User: What surface does the binder cover on this target, a lytic transglycosylase domain-containing protein from Erwiniaceae?

Advisor: The site is mainly a helical stretch near the target's C-terminus, with neighbouring loops. All structures and binding effects here come from prediction, not laboratory testing.

User: Here is the target: MKLDDMKRFVFLGCMMIIMCHAKASDECFQTAGQRYHISPYLLKSIALVESGNSTKSININRDRKGKVISLDYGVMQINDMHFTELRRLGIPTSSKDLLEKKCLNIQIGAWILAQHLRHCGQTWECLGSYNAGFSKKNKLLRNIYARKVYATWLKIRER

And the starting design, a 75-residue minibinder: MSLEEVEKAMNKALEKYINGEISKAELMEEEYEIFKEAEKEFLEDDDVSEDQKEEVNEAMDELAEIVEELKEAEK

Co-folded model of the target and the binder:
């Protein structure tokens, strides 16, 4: 394996997204990161990209005819497609909870990200599926999203 | 630019950064330009919907803003 390939694997391969820093984030990000083995800085970077770290952010997803198909809620922009599985797991979740309970929102966002990384690998591109899903046509979008998260992470690390 | 060409170009940029030839902001700026070149082929693809083309354009604009902020932070 060439040195360039190994260095690329460090960036695009499984970084584990574990950038341990004791002062990375508030308690909600720290707790979720510990539970799901994801860097609290990475979770905060996703929150900044998704909502500007705003607990009351709502995004409306529409089809081509303008019909509402789903909503994204709160700091991690949790899609309501997850409500059925969360309730089956004994986590009664409402839109109100996702907007009012910041730590719950972040826990669910970390849980979703962990599932995505298990599905397509511990890679920056796979992280991009948090936003752009798994469709082959969205490979460019996944990579762009991952770089927005990475650039945001660099910014918050620079102080 | 094909995805294989994107990966090769990204590896070259990363090597420069690791060798100390460019900064973090310069690396991200070079990566932005690589994605911009890849975007040209994406936007010309008739099988790509106009909604997807707009989504990519918006994502690229947001990336550009973050890169500019990173450049300013290094000054």
């Amino acid at each position: 394996m060439k040195l360039d390939d190994m260095k690329r694997f460090v960036f695009l391969g499984c970084m584990m997204i574990i950038m341990c820093h004791a002062k990375a984030s508030d308690e909600c990000f720290q707790t979720a990161g510990q539970r799901y083995h994801i860097s609290p800085y990475l979770l905060k970077s996703i929150a900044l990209v998704e909502s500007g770290n705003s607990t009351k952010s709502i995004n409306i997803n529409r089809d081509r005819k303008g019909k509402v198909i789903s909503l994204d809620y709160g700091v991690m922009q949790i899609n309501d497609m997850h409500f059925t599985e969360l309730r089956r797991l004994g986590i009664p979740t409402s839109s109100k909870d996702l907007l009012e309970k910041k730590c719950l929102n972040i826990q669910i966002g970390a849980w979703i990200l962990a599932q995505h990384l298990r599905h397509c690998g511990q890679t920056w591109e796979c992280l991009g599926s948090y936003n752009a899903g798994f469709s082959k046509k969205n490979k460019l979008l996944r990579n762009i999203y991952a770089r927005k998260v990475y650039a945001t992470w660099l910014k918050i690390r620079e102080r | 630019m094909s995805l294989e060409e994107v990966e090769k170009a990204m590896n070259k940029a990363l090597e420069k950064y690791i060798n100390g030839e460019i900064s973090k902001a310069e690396l991200m700026e070079e990566e932005y330009e690589i994605f911009k070149e890849a975007e040209k082929e994406f936007l010309e693809d008739d099988d790509v919907s106009e909604d997807q083309k707009e989504e990519v354009n918006e994502a690229m604009d947001e990336l550009a803003e973050i890169v500019e902020e990173l450049k300013e932070a290094e000054k």

Each round makes substitutions in the reference, the best design so far. What is your best estimate: does N11R+E62K strengthen, weaken or preserve binding?

Advisor: Weakens, by this estimate. Neither the starting design nor this variant, with added positive charge on binder helices 1 and 3, is placed reliably on the target, so contacts cannot explain the result.

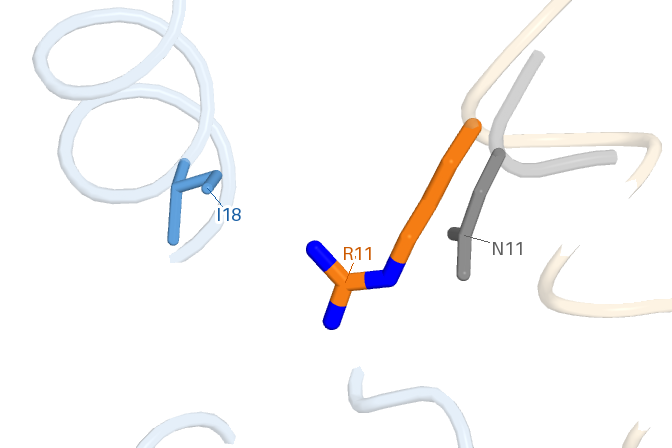
N11R near target Ile18, with the old binder overlaid on the new pose; close-ups show old side chains gray, new ones orange and target residues blue. Only one of the repeated predictions is pictured each time, with dashes for its possible hydrogen bonds; the text follows the consensus of the predictions, so the two can differ.

User: Would F42I+E55M be a stronger or weaker candidate?

Advisor: Weaker, the prediction suggests. Binder helix 2 loses an aromatic ring and helix 3 a charge, but the placement remains too uncertain to interpret.

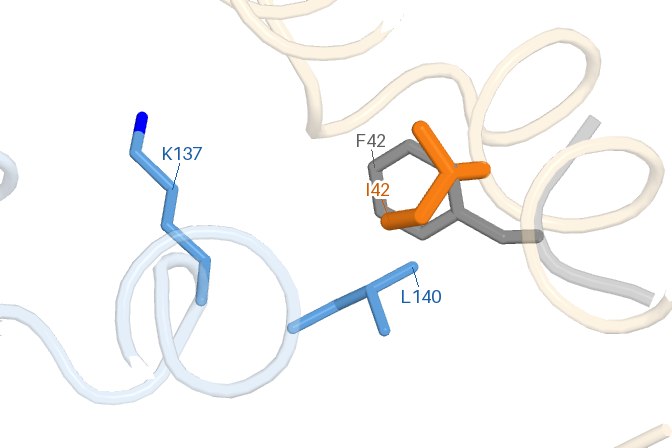
F42I with target Lys137 and Leu140.

User: Which better describes E31L+I66A: a stronger binder than the reference, or a weaker one?

Advisor: A weaker one, as modelled. Removing an acid from helix 2 and trimming helix 3 again yields no trustworthy pose. The starting design remains the reference.

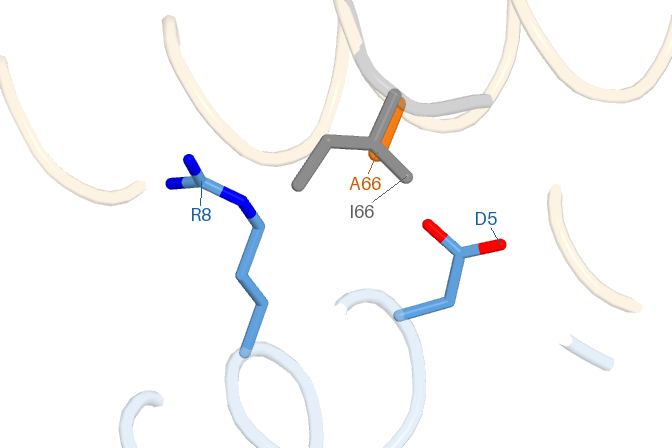
I66A near target Asp5 and Arg8, with the old binder overlaid on the new pose.

User: What is your verdict on L3M+M10L: a help, a hindrance or neither?

Advisor: A large predicted help, and the new reference. The binder now has a credible pose. On helix 1, Met3 rests against target Lys139 and Leu140, while Leu10 grazes target Asn143 and Arg147. Flexible methionine may fit that nonpolar patch well, though neither substitution is tested alone.

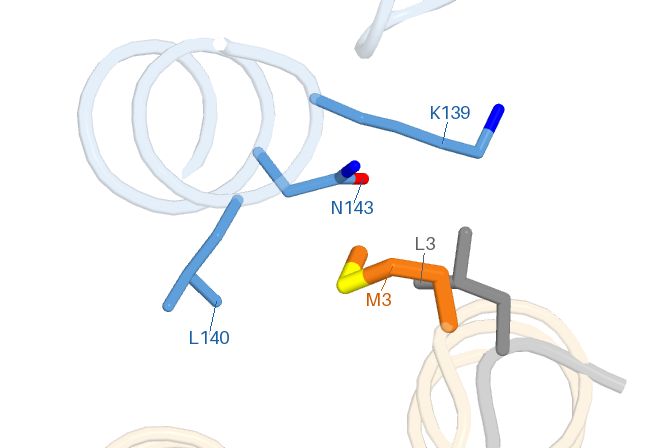
L3M with target Lys139, Leu140 and Asn143.

User: Does N11D+E54D strengthen, weaken or preserve binding?

Advisor: Strengthens, by this estimate, so both carry forward. On binder helix 3, Glu54 has no consistent partner, whereas the shorter Asp54 forms a salt bridge with target Arg64. Position 11 shifts from brushing target Asp4 to brushing Arg147. Acids plausibly suit these positive neighbours.

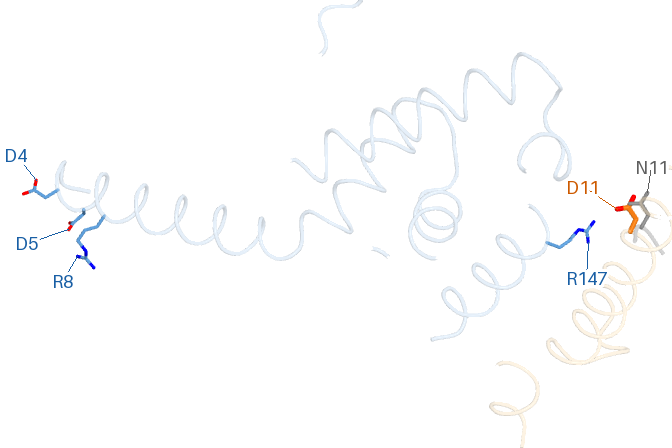
N11D with target Asp4, Asp5, Arg8 and Arg147.

User: Would E55Q+L70F be a stronger or weaker candidate?

Advisor: Stronger in the prediction, and it becomes the reference. Binder Gln55 keeps glutamate's contact with target Leu141. On helix 3, Leu70 reaches only target Lys155, while Phe70 also covers Ala151 and Leu154, perhaps burying more nonpolar surface. Binder Glu7 gains a hydrogen bond to target Asn143, and Leu10's backbone gains one to Arg147, although binder Met28 leaves that arginine.

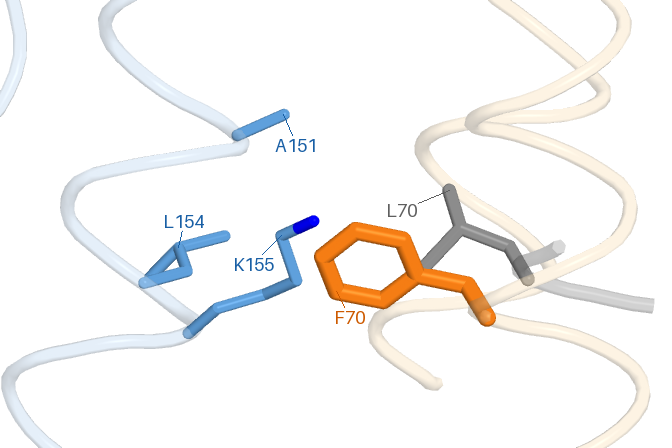
L70F with target Ala151, Leu154 and Lys155.

User: Is D11I+Y17V a stronger or weaker binder than the reference?

Advisor: A weaker one, as computed. Binder Asp11 by now bridges to target Arg147 and hydrogen-bonds to Met1's backbone; isoleucine can do neither and lies against target Met6 and Lys7. Val17 loses tyrosine's contact with target Leu154, probably for lack of reach. Helix 1's hydrogen bonds to Asn143 and Arg147 also disappear.

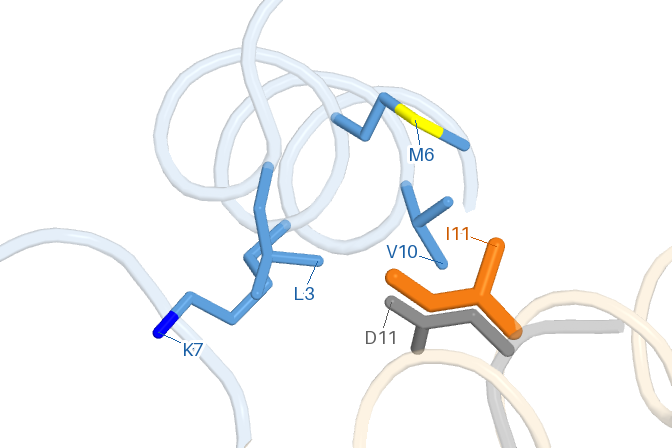
D11I near target Leu3, Met6, Lys7 and Val10, with the old binder overlaid on the new pose.

User: Is E7R+F42L a help, a hindrance or neither?

Advisor: A predicted hindrance. Binder Glu7 sits near the like-charged target Glu125, yet reversing its charge gives no lasting contact and forfeits the hydrogen bond to Asn143. Binder Leu42 only skims target Leu140, where phenylalanine sits firmly. Gln52's new hold on target Lys137 apparently cannot compensate.

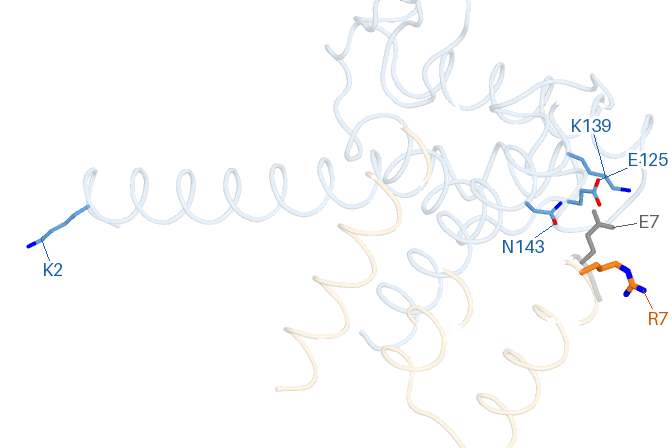
E7R with target Lys2, Glu125, Lys139 and Asn143.

User: What would you estimate for V48M+F70T: stronger, weaker or preserved binding?

Advisor: Much weaker, by this estimate. Met48, in a binder loop, meets target Lys137 more fully than valine does. But small, polar Thr70 gives up the ring's contacts with target Ala151, Leu154 and Lys155, the likelier cause.

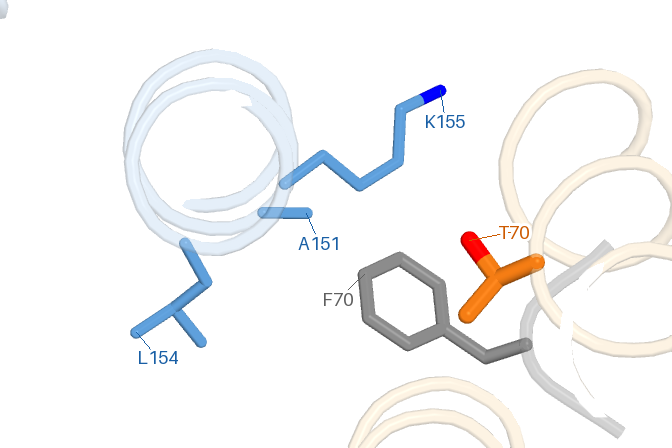
F70T with target Ala151, Leu154 and Lys155.

User: Would M3N+K24V make a stronger or weaker candidate?

Advisor: Far weaker, the model suggests. Polar Asn3 keeps methionine's contact with target Lys139 but loses Leu140. On binder helix 2, Lys24 lies along target Leu154 and pairs with Glu158; valine has no charge and scarcely reaches the leucine. Either loss could matter.

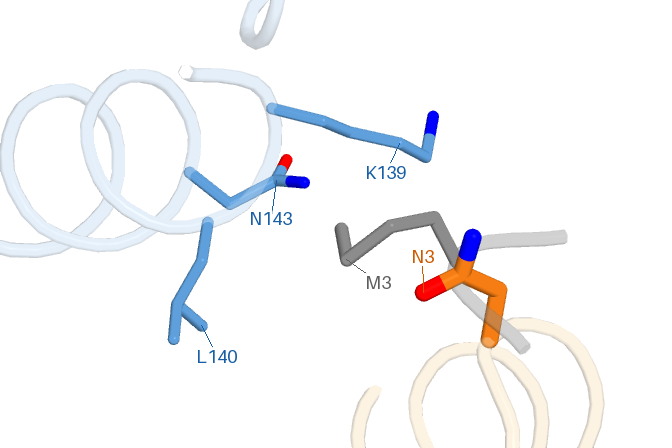
M3N with target Lys139, Leu140 and Asn143.

User: Which describes E62R+I66V better, a stronger binder or a weaker one?

Advisor: Neither; it is predicted to bind about equivalently, so the reference stays. Binder Arg62 loses glutamate's salt bridge with target Lys148, while Val66 leans on that lysine as isoleucine does. The bridge may be dispensable.

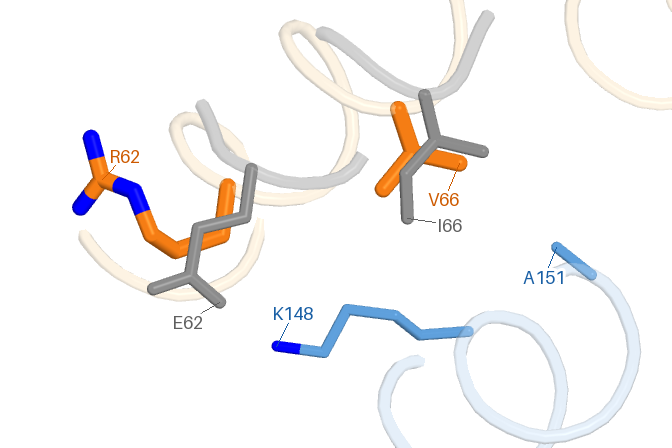
E62R+I66V with target Lys148 and Ala151.

User: Your verdict on L14A+M28I+E31D: help, hindrance or neither?

Advisor: A help, as modelled, and all three enter the reference. Binder Ala14 gives up leucine's contacts with target Met1 and Tyr150 and just grazes Arg147. On helix 2, Ile28 still meets target Ala151, and Asp31 retains the salt bridge to Arg147. Binder Leu27 now reaches Tyr150, while Asp11 loses its bridge to Arg147. Smaller side chains may let the helices settle differently, but the contacts do not clearly explain the gain.

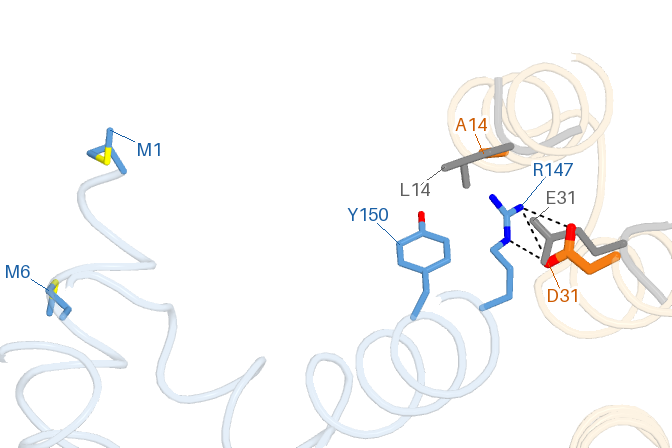
L14A+E31D with target Met1, Met6, Arg147 and Tyr150.

User: Does F35Y+E50Y strengthen, weaken or preserve binding?

Advisor: Weakens it greatly, by this estimate. Binder Phe35, on helix 2, nestles among target Leu140, Asn143, Ile144 and Arg147. Tyrosine keeps these and adds a hydrogen bond to Asn143's backbone, but helix 1 loses its hydrogen bonds to Asn143 and Arg147, so the hydroxyl may disturb the fit. Binder Tyr50 also loosens glutamate's contact with target Arg64.

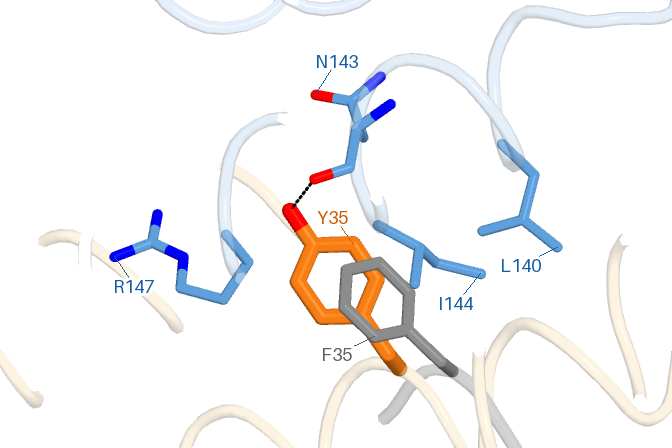
F35Y with target Leu140, Asn143, Ile144 and Arg147.

User: Would F35M+D54E+M60I be a stronger or weaker candidate?

Advisor: Weaker, going by the prediction. Binder Met35 misses target Leu140, which the ring reaches, and Glu54 drops aspartate's salt bridge to target Arg64. Binder Ile60 preserves methionine's contact with target Ile144, making the first two substitutions likelier culprits.

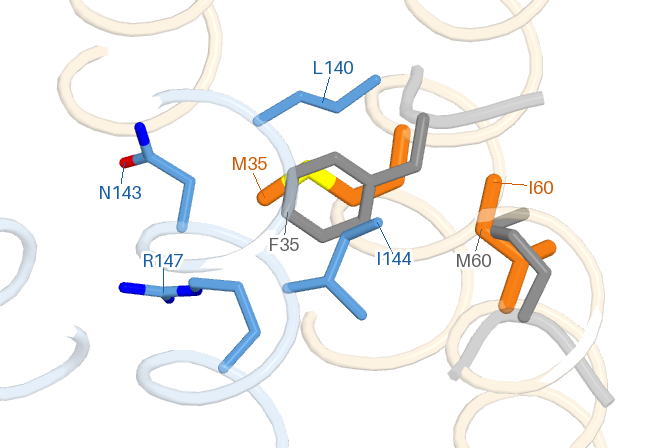
F35M+M60I with target Leu140, Asn143, Ile144 and Arg147.

User: Is F35Y+E69V a stronger or weaker binder than the reference?

Advisor: A far weaker one, as computed. Binder Val69 touches target Lys155 but cannot form glutamate's salt bridge. Tyr35 keeps phenylalanine's neighbours, yet binder Glu7 loses its salt bridge to target Lys139 and hydrogen bond to Asn143. Both tyrosine variants fare badly, which casts suspicion on the hydroxyl without isolating it.

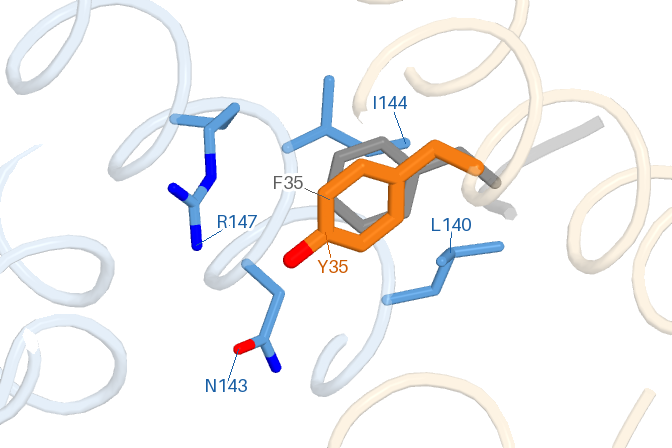
F35Y with target Leu140, Asn143, Ile144 and Arg147.

User: Is E7D+E69D a help, a hindrance or neither?

Advisor: A hindrance, in the model. The binder's shorter acids keep their salt bridges, Asp7 to target Lys139 and Asp69 to Lys155. However, Asp7 loses the hydrogen bond to Asn143, and Leu10's backbone loses its bond to Arg147. Length seems to matter at position 7 as well as charge.

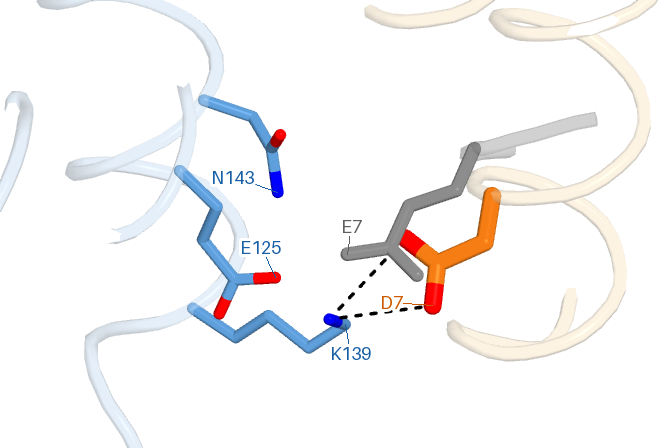
E7D with target Glu125, Lys139 and Asn143.

User: By your estimate, does I18K+E50M strengthen, weaken or preserve binding?

Advisor: Roughly preserves it, by this estimate, leaving the reference unchanged. Binder Lys18 trades isoleucine's faint contact with target Tyr150 for a salt bridge to Asp5, without evident benefit. Met50 lies against target Arg64 as glutamate does, suggesting that contact needs no charge.

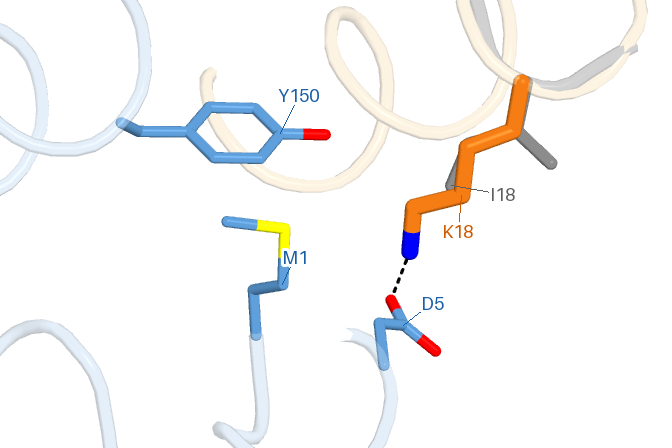
I18K with target Met1, Asp5 and Tyr150.

User: Which design comes out best overall?

Advisor: The one carrying L3M+M10L+N11D+L14A+M28I+E31D+E54D+E55Q+L70F. It is predicted to bind far better than the start, with a confidently modelled interface.

Its sequence: MSMEEVEKALDKAAEKYINGEISKAELIEEDYEIFKEAEKEFLEDDDVSEDQKDQVNEAMDELAEIVEEFKEAEK

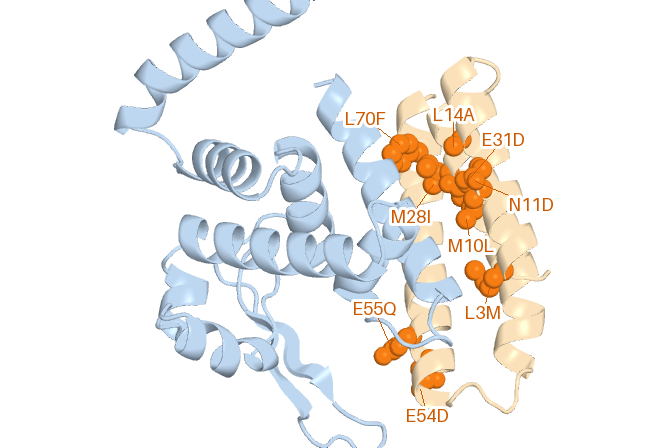
The final complex, with the target pale blue, the binder pale orange and side chains that differ from the start as orange spheres.

User: What does this target want from a binder?

Advisor: The predictions favor nonpolar cover along the target's helical face. Binder Phe35 sits among target Leu140, Asn143, Ile144 and Arg147, with Met3 and Phe42 also on Leu140 and Leu10 against Asn143 and Arg147. Further along, binder Ile28 and Phe70 meet target Ala151, and Tyr17 meets Leu154.

Around these, they favor complementary charges of suitable length: binder Glu7 for target Lys139 and Asn143, Asp31 for Arg147, Asp54 for Arg64, an acid at 69 for Lys155, and Lys24 for Glu158. Binder positions 18, 50, 62 and 66 look more tolerant.

Since substitutions come in groups, individual credit is inferred. Still, the predictions argue against tyrosine or methionine at binder position 35, small polar residues at 3 or 70, valine at 17 or 24, and shortening or reversing the charge of Glu7. Many variants predicted to be weaker lose helix 1's hydrogen bonds to target Asn143 and Arg147, so these look worth protecting.